Scientist: The target is an M1 family aminopeptidase from Micrococcales, possibly a single domain of it.

Target sequence: MSPQRWADIWLNEGWATYAAHLWREHRGTTTAQAEFDAVMAVPADDEFWDVVVADPGAEHLFADAVYDRGAATLHALRTKIGDEAFFALAKQWVARHDDGTASTADFEALAEEVAGQDLGHFFDVWVRTPGKPTDW

Starting minibinder sequence: MKVSEIFKEAISDELIVIAYLYTKKELEKYKNHPKYPELMELLREGVRTGDFDVLDDFIEEYMN

A model of the two together, with the target as the first chain:
Amino acid sequence: MSPQRWADIWLNEGWATYAAHLWREHRGTTTAQAEFDAVMAVPADDEFWDVVVADPGAEHLFADAVYDRGAATLHALRTKIGDEAFFALAKQWVARHDDGTASTADFEALAEEVAGQDLGHFFDVWVRTPGKPTDW
Amino acid sequence: MKVSEIFKEAISDELIVIAYLYTKKELEKYKNHPKYPELMELLREGVRTGDFDVLDDFIEEYMN
Repeated sequence: MSPQRWADIWLNEGWATYAAHLWREHRGTTTAQAEFDAVMAVPADDEFWDVVVADPGAEHLFADAVYDRGAATLHALRTKIGDEAFFALAKQWVARHDDGTASTADFEALAEEVAGQDLGHFFDVWVRTPGKPTDW
Repeated sequence: MKVSEIFKEAISDELIVIAYLYTKKELEKYKNHPKYPELMELLREGVRTGDFDVLDDFIEEYMN
């Protein structure tokens, strides 16, 4: 797997992790917000936040932080753009990129198109920068 | 698991997308099977048509 493909693993694994949260919410055993709050409870000085999910490096490629931060990123996006736009984005993403060939840049562009707003700062903070996000 | 049963619970467009992504991850346990590409195509076809019985039959016949 090339370094460019490593940059996009968070997207597939984040969606898989977040979809499990949403399915369990449908079933009544958790909520998406509770799962997000658990990630955000990790202290800012924890090494969990050291991983840049769009650039994890070989040693962090399949780290739990990539999966869990990836899912948290999707939930944060949902809260930023609203449920209607978020699930429209999810449907269009699946319809256009279900074969796994899409990149982070493709997802960012689609998110901005569907939400009708600039999300560059959001994606910089959540997927391209180490550290616990404080504003997005 | 029976995929048709998961999708019976998916009574909205939002739940259909969630069920798809959830099921896609669950089927990765078969990723090394020679028929995995066909399996994933049947999942995608099921989302397009609403019929997941073909996928369930395929799993029973070839994956177990």

Colleague: The structures are computed rather than measured, so every effect on binding is a prediction.

Scientist: What happens when the binder takes isoleucine 11 to valine, isoleucine 18 to valine and leucine 55 to alanine?

Colleague: That mutant is a better predicted binder and becomes the current lead. Only position 18, in the binder's second helix, touches the target. Isoleucine packs against the target's Leu22, Trp23 and Phe87, while the shorter valine keeps just Leu22 and Trp23. Losing a contact doesn't explain a gain, and either of the other substitutions could contribute.

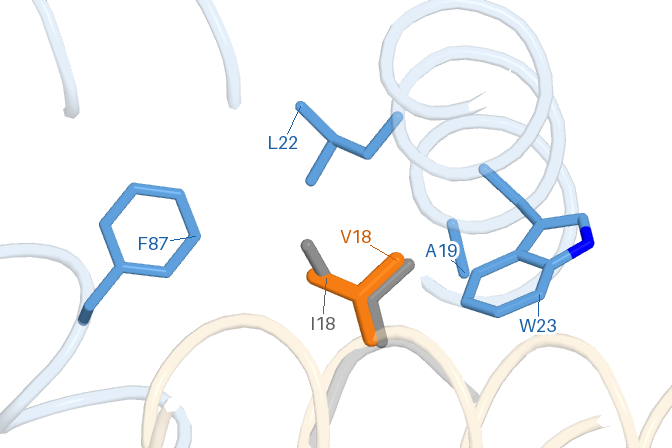
Isoleucine 18 to valine beside the target's Leu22, Trp23 and Phe87, with the old side chain gray, the new one orange and target residues blue. Only one of the repeated predictions is pictured each time, with dashes for its possible hydrogen bonds; the text follows the consensus of the predictions, so the two can differ.

Scientist: Next, valine 18 to alanine with arginine 44 to proline?

Colleague: The predicted effect is strongly negative. Ala18 retains the target's Trp23 but no longer reaches Leu22. Position 44 trades the target's Asp98 for Ala95, and the binder shifts. Alanine may leave a hydrophobic gap, and proline may distort the third helix.

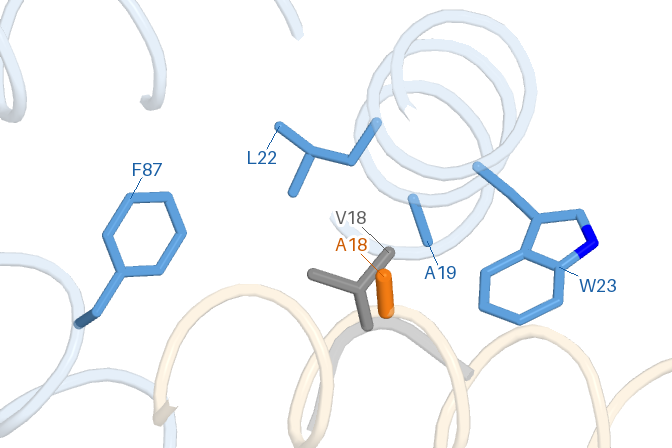
Valine 18 to alanine near the target's Leu22, Trp23 and Phe87.

Scientist: How about glutamate 9 to aspartate and alanine 19 to threonine?

Colleague: Predicted binding is essentially unchanged, and the current lead stays. Glu9, in the first helix, packs against the target's Trp23, hydrogen-bonds to His26 and forms a salt bridge with Arg27. The shorter aspartate keeps none of this, and Thr19 loses alanine's contact with Trp23. The binder repositions, with its Asp13 now against the target's Phe87 and Lys91, which may compensate.

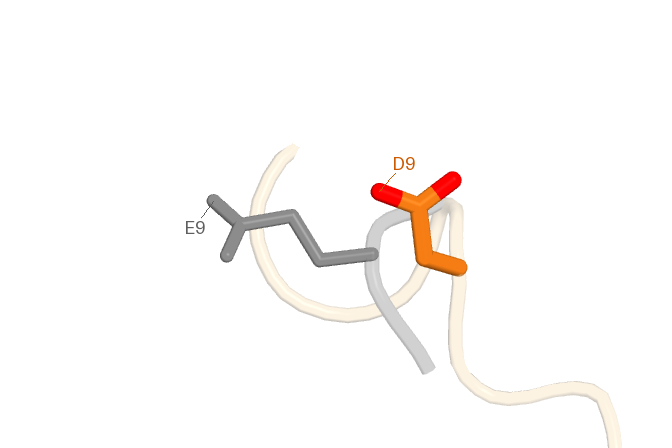
Glutamate 9 to aspartate, with the old binder laid onto the new pose and no target residue close enough to draw.

Scientist: And isoleucine 6 to leucine with tyrosine 20 to glycine?

Colleague: This is expected to be a much weaker binder, with no reliable placement on the target. In the current lead, Ile6 rests on the target's Trp23, while Tyr20 lies against Val94 and Asp98 and hydrogen-bonds to the latter. Glycine removes that whole side chain and tends to loosen helices, so it is the likelier cause.

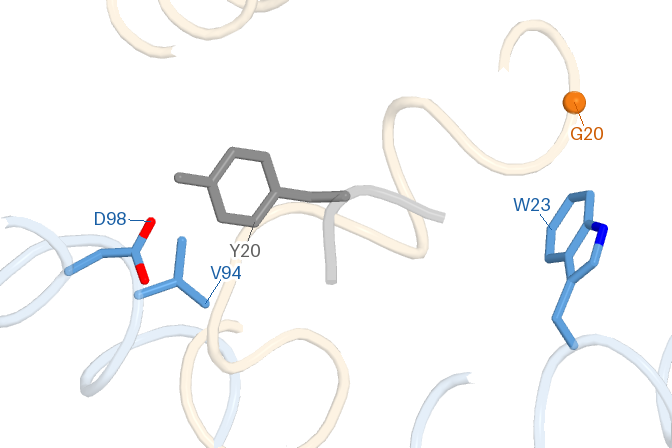
Tyrosine 20 to glycine, laid onto the earlier design's pose, near the target's Trp23, Val94 and Asp98.

Scientist: What do alanine 19 to leucine and tyrosine 22 to phenylalanine do?

Colleague: Together they are predicted to be very harmful. The binder's Ala19 sits against the target's Trp23, and its Tyr22 against Ala20 and Trp23. In the shifted mutant, Leu19 only grazes Trp23, Phe22 has no stable contact, and the binder's Ile6 and Glu9 leave Trp23 too. Leucine may be too bulky for this spot.

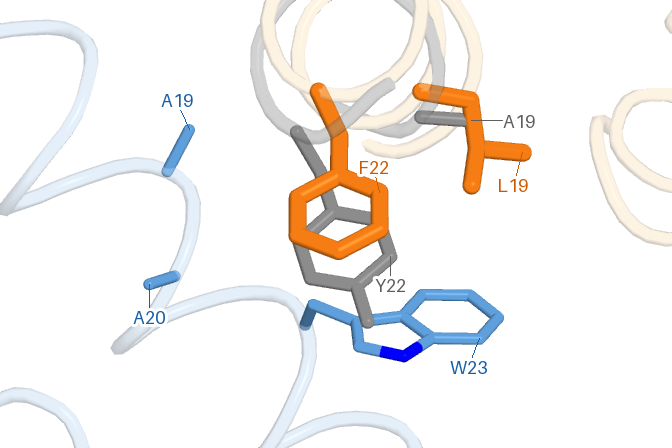
Tyrosine 22 to phenylalanine and alanine 19 to leucine near the target's Ala19, Ala20 and Trp23.

Scientist: Take glutamate 9 to glutamine and lysine 25 to leucine.

Colleague: That gives a poorer predicted binder. Neutral Gln9 still touches the target's Trp23 but loses the bonds to His26 and Arg27. Lys25 pairs with the target's Glu13 and packs against Ala16, whereas leucine only brushes Ala16 and Ala20. Two salt bridges disappear together, which plausibly accounts for the decline.

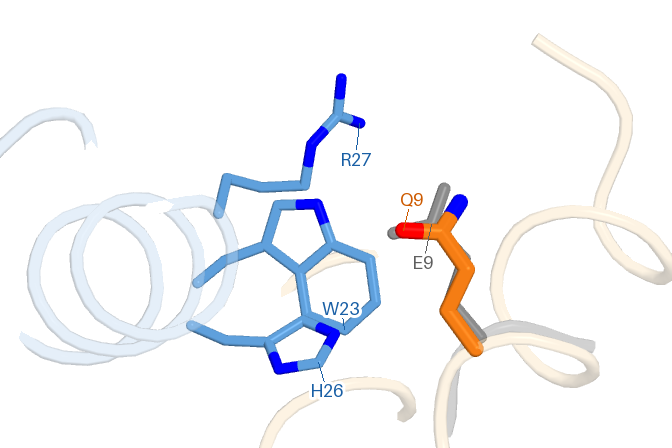
Glutamate 9 to glutamine beside the target's Trp23, His26 and Arg27.

Scientist: What about aspartate 13 to glutamine, alanine 19 to isoleucine and arginine 44 to lysine?

Colleague: The predicted effect is negative. Gln13 replaces a salt bridge to the target's Lys91 with a hydrogen bond. Ile19 still meets the target's Trp23, and Lys44 forms a salt bridge with Asp98. However, the binder's Tyr20 loses its hydrogen bond to Asp98, and its Leu21 leaves Val94, so the cost may lie in disturbed neighbors.

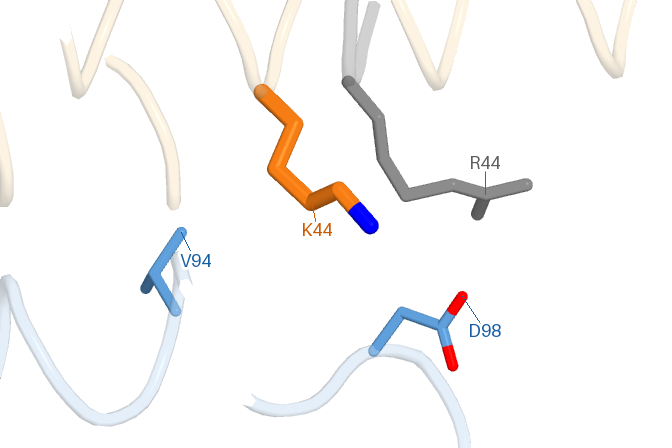
Arginine 44 to lysine near the target's Val94 and Asp98.

Scientist: Suppose we pair isoleucine 6 to leucine with lysine 35 to leucine.

Colleague: The mutant is expected to be a weaker binder, for reasons the contacts don't reveal. Leu6 packs against the target's Trp23 as isoleucine does, and position 35 is in a loop with no lasting target contact. Leu6 does allow a defined pose here, which adds to the suspicion that Gly20 causes the earlier loss of one.

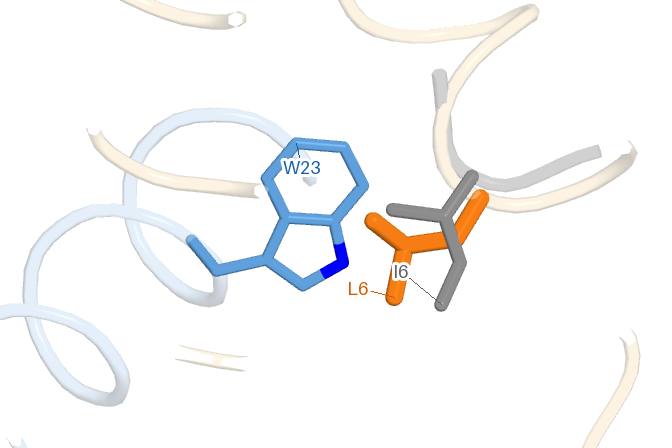
Isoleucine 6 to leucine beside the target's Trp23.

Scientist: And glutamate 9 to lysine with lysine 24 to glutamate?

Colleague: These are predicted to be very harmful, and no dependable pose emerges. In the current lead, Glu9 pairs with the target's Arg27, and Lys24 with its Asp98. Reversing both charges would bring like charges together at both sites, so repulsion is a reasonable explanation.

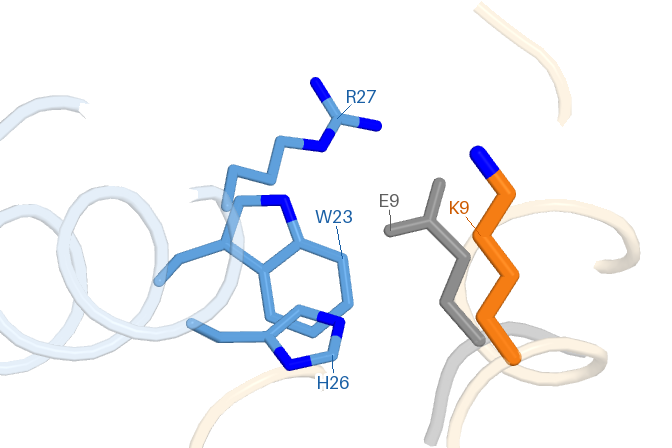
Glutamate 9 to lysine, laid onto the earlier design's pose, near the target's Trp23, His26 and Arg27.

Scientist: How do leucine 15 to phenylalanine and lysine 24 to tyrosine fare?

Colleague: They make a far poorer predicted binder. Phe15 keeps leucine's contact with the target's His26, but Tyr24 gives up the Asp98 salt bridge and merely skims the target's Met1 and Ser2. The binder moves, and its Glu9 loses Trp23, His26 and Arg27. The missing charge or the added bulk could be responsible.

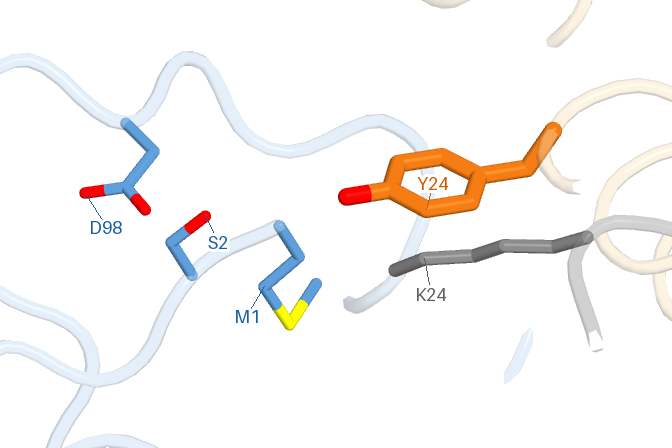
Lysine 24 to tyrosine near the target's Met1, Ser2 and Asp98.

Scientist: Consider isoleucine 6 to valine, aspartate 13 to proline and leucine 21 to tyrosine.

Colleague: The predicted effect is negative. Val6 stays on the target's Trp23. Tyr21 keeps leucine's packing against the target's Trp15 and Val94 and adds a hydrogen bond to the Ala90 backbone. But Pro13 loses the salt bridge to the target's Lys91, and the binder's Tyr20 loses its hydrogen bond to Asp98. Those losses may outweigh the new bond.

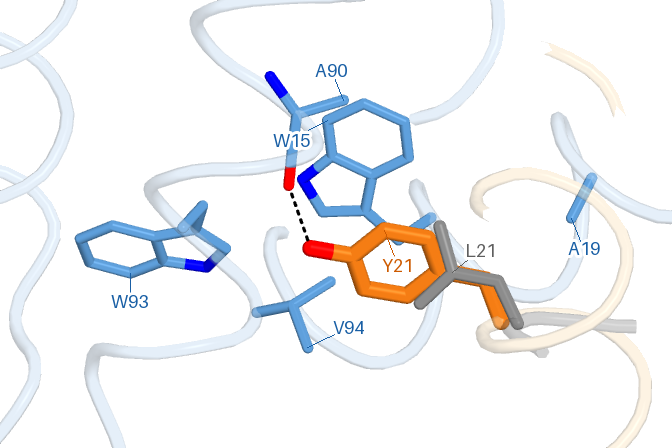
Leucine 21 to tyrosine among the target's Trp15, Ala90, Trp93 and Val94.

Scientist: What of glutamate 14 to aspartate with lysine 31 to arginine?

Colleague: This pair is predicted to be helpful, and both substitutions carry into the current lead. Asp14, early in the second helix, keeps glutamate's packing against the target's Phe87 and adds a salt bridge with Lys91. The shorter side chain seems to place its charge better. Position 31, in a loop, makes no lasting target contact, though its contribution can't be excluded.

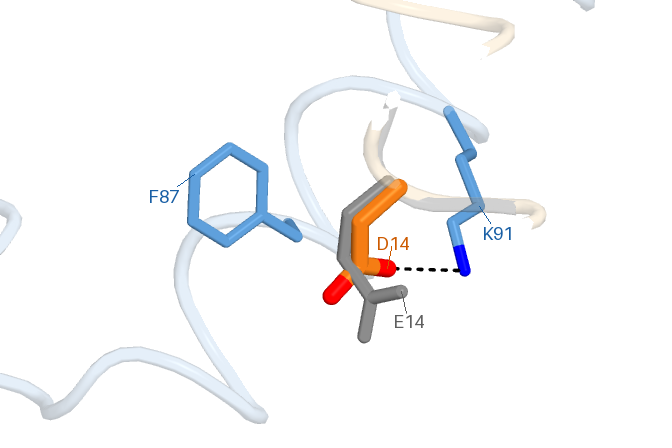
Glutamate 14 to aspartate beside the target's Phe87 and Lys91.

Scientist: Then glutamate 28 to serine and methionine 40 to leucine?

Colleague: The mutant is expected to be a stronger binder and takes over as the current lead. Neither position steadily touches the target before or after, but the binder's Lys25 gains packing against the target's Ala20. Glu28 lies near the target's Glu13 in the starting design, so removing its charge might ease repulsion. Leu40 could instead help the binder's own packing.

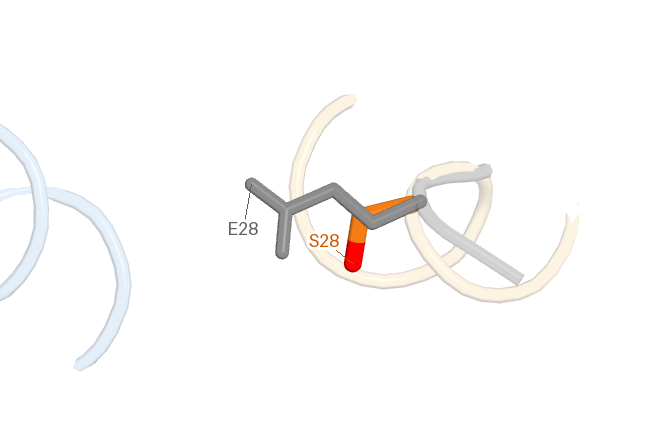
Glutamate 28 to serine, with no target residue close enough to draw.

Scientist: What follows from isoleucine 6 to alanine and tyrosine 22 to isoleucine?

Colleague: The predicted effect is strongly negative. Ala6 hardly reaches the target's Trp23. Ile22 keeps Trp23 but touches the target's Ala19 in place of Ala20. The binder's Lys25 also leaves Ala20, though it pairs with the target's Glu13. Shrinking both side chains probably leaves Trp23 less well covered.

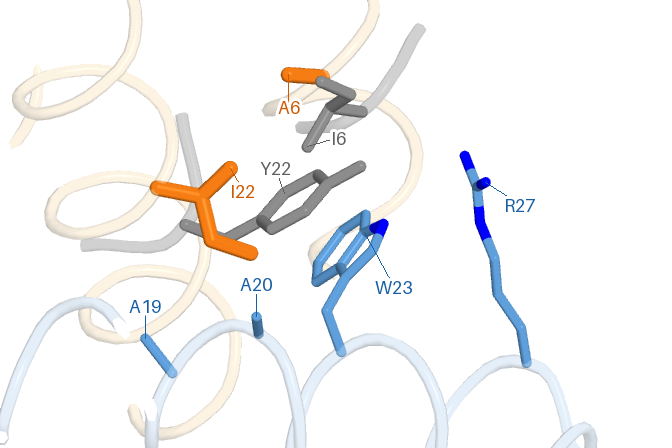
Tyrosine 22 to isoleucine and isoleucine 6 to alanine near the target's Ala19, Ala20, Trp23 and Arg27.

Scientist: And tyrosine 22 to phenylalanine combined with lysine 25 to leucine?

Colleague: It is a poorer predicted binder. Phe22 preserves tyrosine's contacts with the target's Ala20 and Trp23, while Leu25 keeps Ala16 but loses Ala20. Both mutants carrying Leu25 decline, which hints that lysine's reach or charge matters, although the missing tyrosine hydroxyl could also contribute.

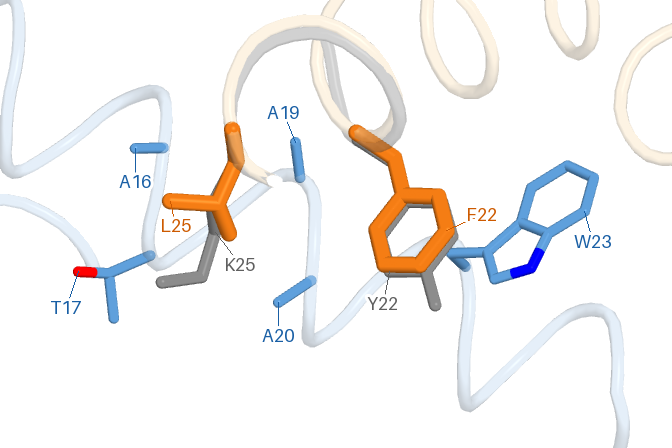
Tyrosine 22 to phenylalanine and lysine 25 to leucine near the target's Ala16, Ala20 and Trp23.

Scientist: How about leucine 15 to threonine with tyrosine 22 to valine?

Colleague: Expect a much weaker binder. Thr15 still touches the target's His26. Val22, like isoleucine there, keeps Trp23 but trades the target's Ala20 for Ala19, and the binder's Lys25 again leaves Ala20. The repeated pattern suggests that a small branched side chain cannot stand in for the ring. Threonine and valine also favor helices less than leucine does.

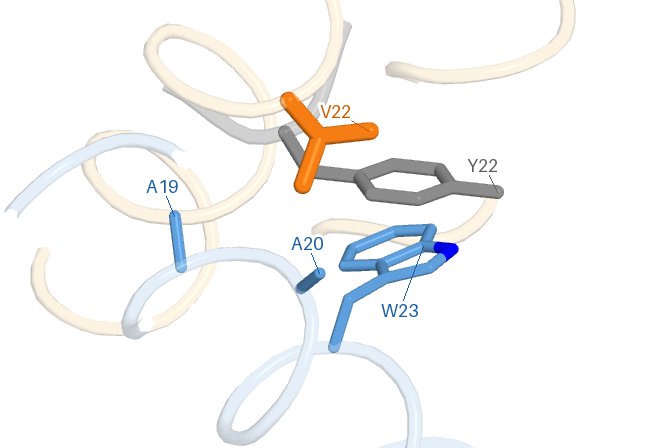
Tyrosine 22 to valine near the target's Ala19, Ala20 and Trp23.

Scientist: What about isoleucine 6 to methionine, valine 17 to isoleucine and arginine 44 to methionine?

Colleague: The combination is predicted to be very harmful. Met6 stays on the target's Trp23, and Ile17 keeps valine's contacts with Ala90, Lys91 and Val94. Met44 packs against the target's Val94 but gives up arginine's salt bridge with Asp98. That is the clearest loss, though the larger Ile17 might also crowd its site.

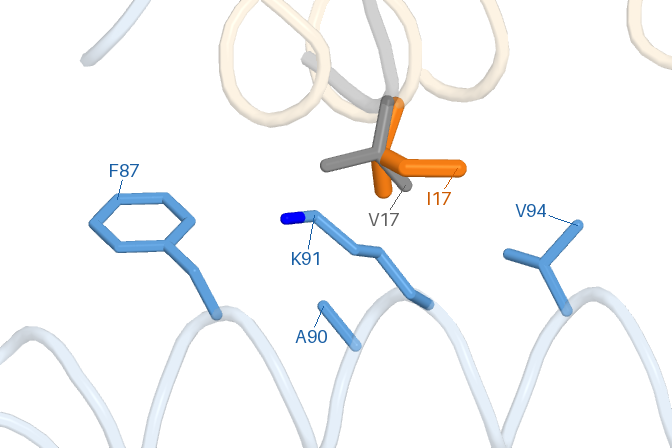
Valine 17 to isoleucine among the target's Phe87, Ala90, Lys91 and Val94.

Scientist: And aspartate 13 to glutamine with aspartate 14 to tryptophan?

Colleague: The predicted effect is negative. Position 13 goes from grazing the target's Lys91 to packing against Phe87. Trp14 spreads over the target's Leu22, Phe86 and Phe87 but loses the Lys91 salt bridge, and the binder's Val17 leaves Val94. Extra hydrophobic contact apparently doesn't repay those losses.

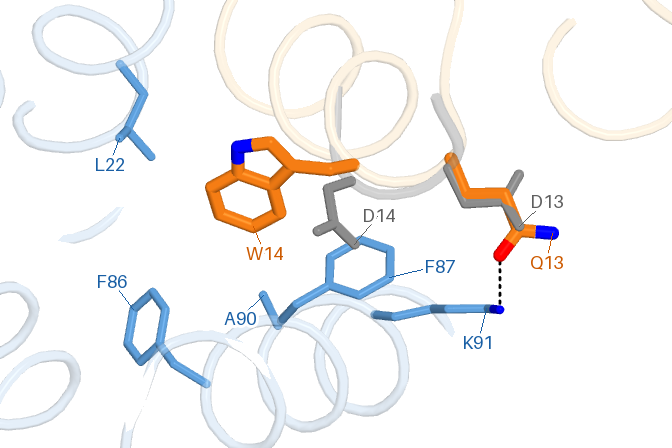
Aspartate 14 to tryptophan and aspartate 13 to glutamine near the target's Leu22, Phe86, Phe87 and Lys91.

Scientist: Which design comes out best overall?

Colleague: The current lead, a far better predicted binder than the start. It carries Val11, Asp14, Val18, Ser28, Arg31, Leu40 and Ala55.

Final sequence: MKVSEIFKEAVSDDLIVVAYLYTKKELSKYRNHPKYPELLELLREGVRTGDFDVADDFIEEYMN

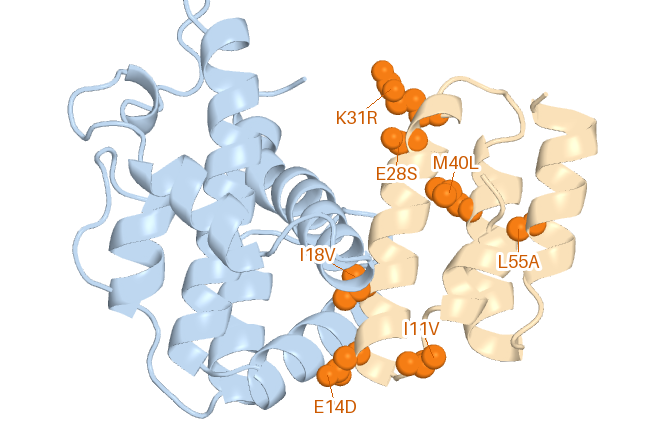
The final complex, with the target pale blue, the binder pale orange and side chains that differ from the start as orange spheres.

Scientist: So what does this target want from a binder?

Colleague: The predictions favor a hydrophobic helical face with matched charges around it, though every mutant combines substitutions, so individual preferences are inferred. The target's Trp23 is best surrounded by the binder's Ile6, a compact Val18, a small Ala19 and the ring of Tyr22. The binder's Val17, Tyr20 and Leu21 cover the target's Val94, and its Leu15 rests on His26.

Around that core, the predictions favor aspartate at binder position 14 for the target's Lys91, and Lys24, Arg44 and hydrogen-bonding Tyr20 for its Asp98. The binder's Lys25 suits the target's Ala16 and Ala20. Its Glu9 reaches the target's His26 and Arg27, although one repositioned mutant manages about as well without those contacts.

They argue against reversing those charges, trading salt bridges for hydrophobic bulk, putting large side chains at binder position 19, shrinking the ring at 22, and placing glycine or proline in the contacting helices.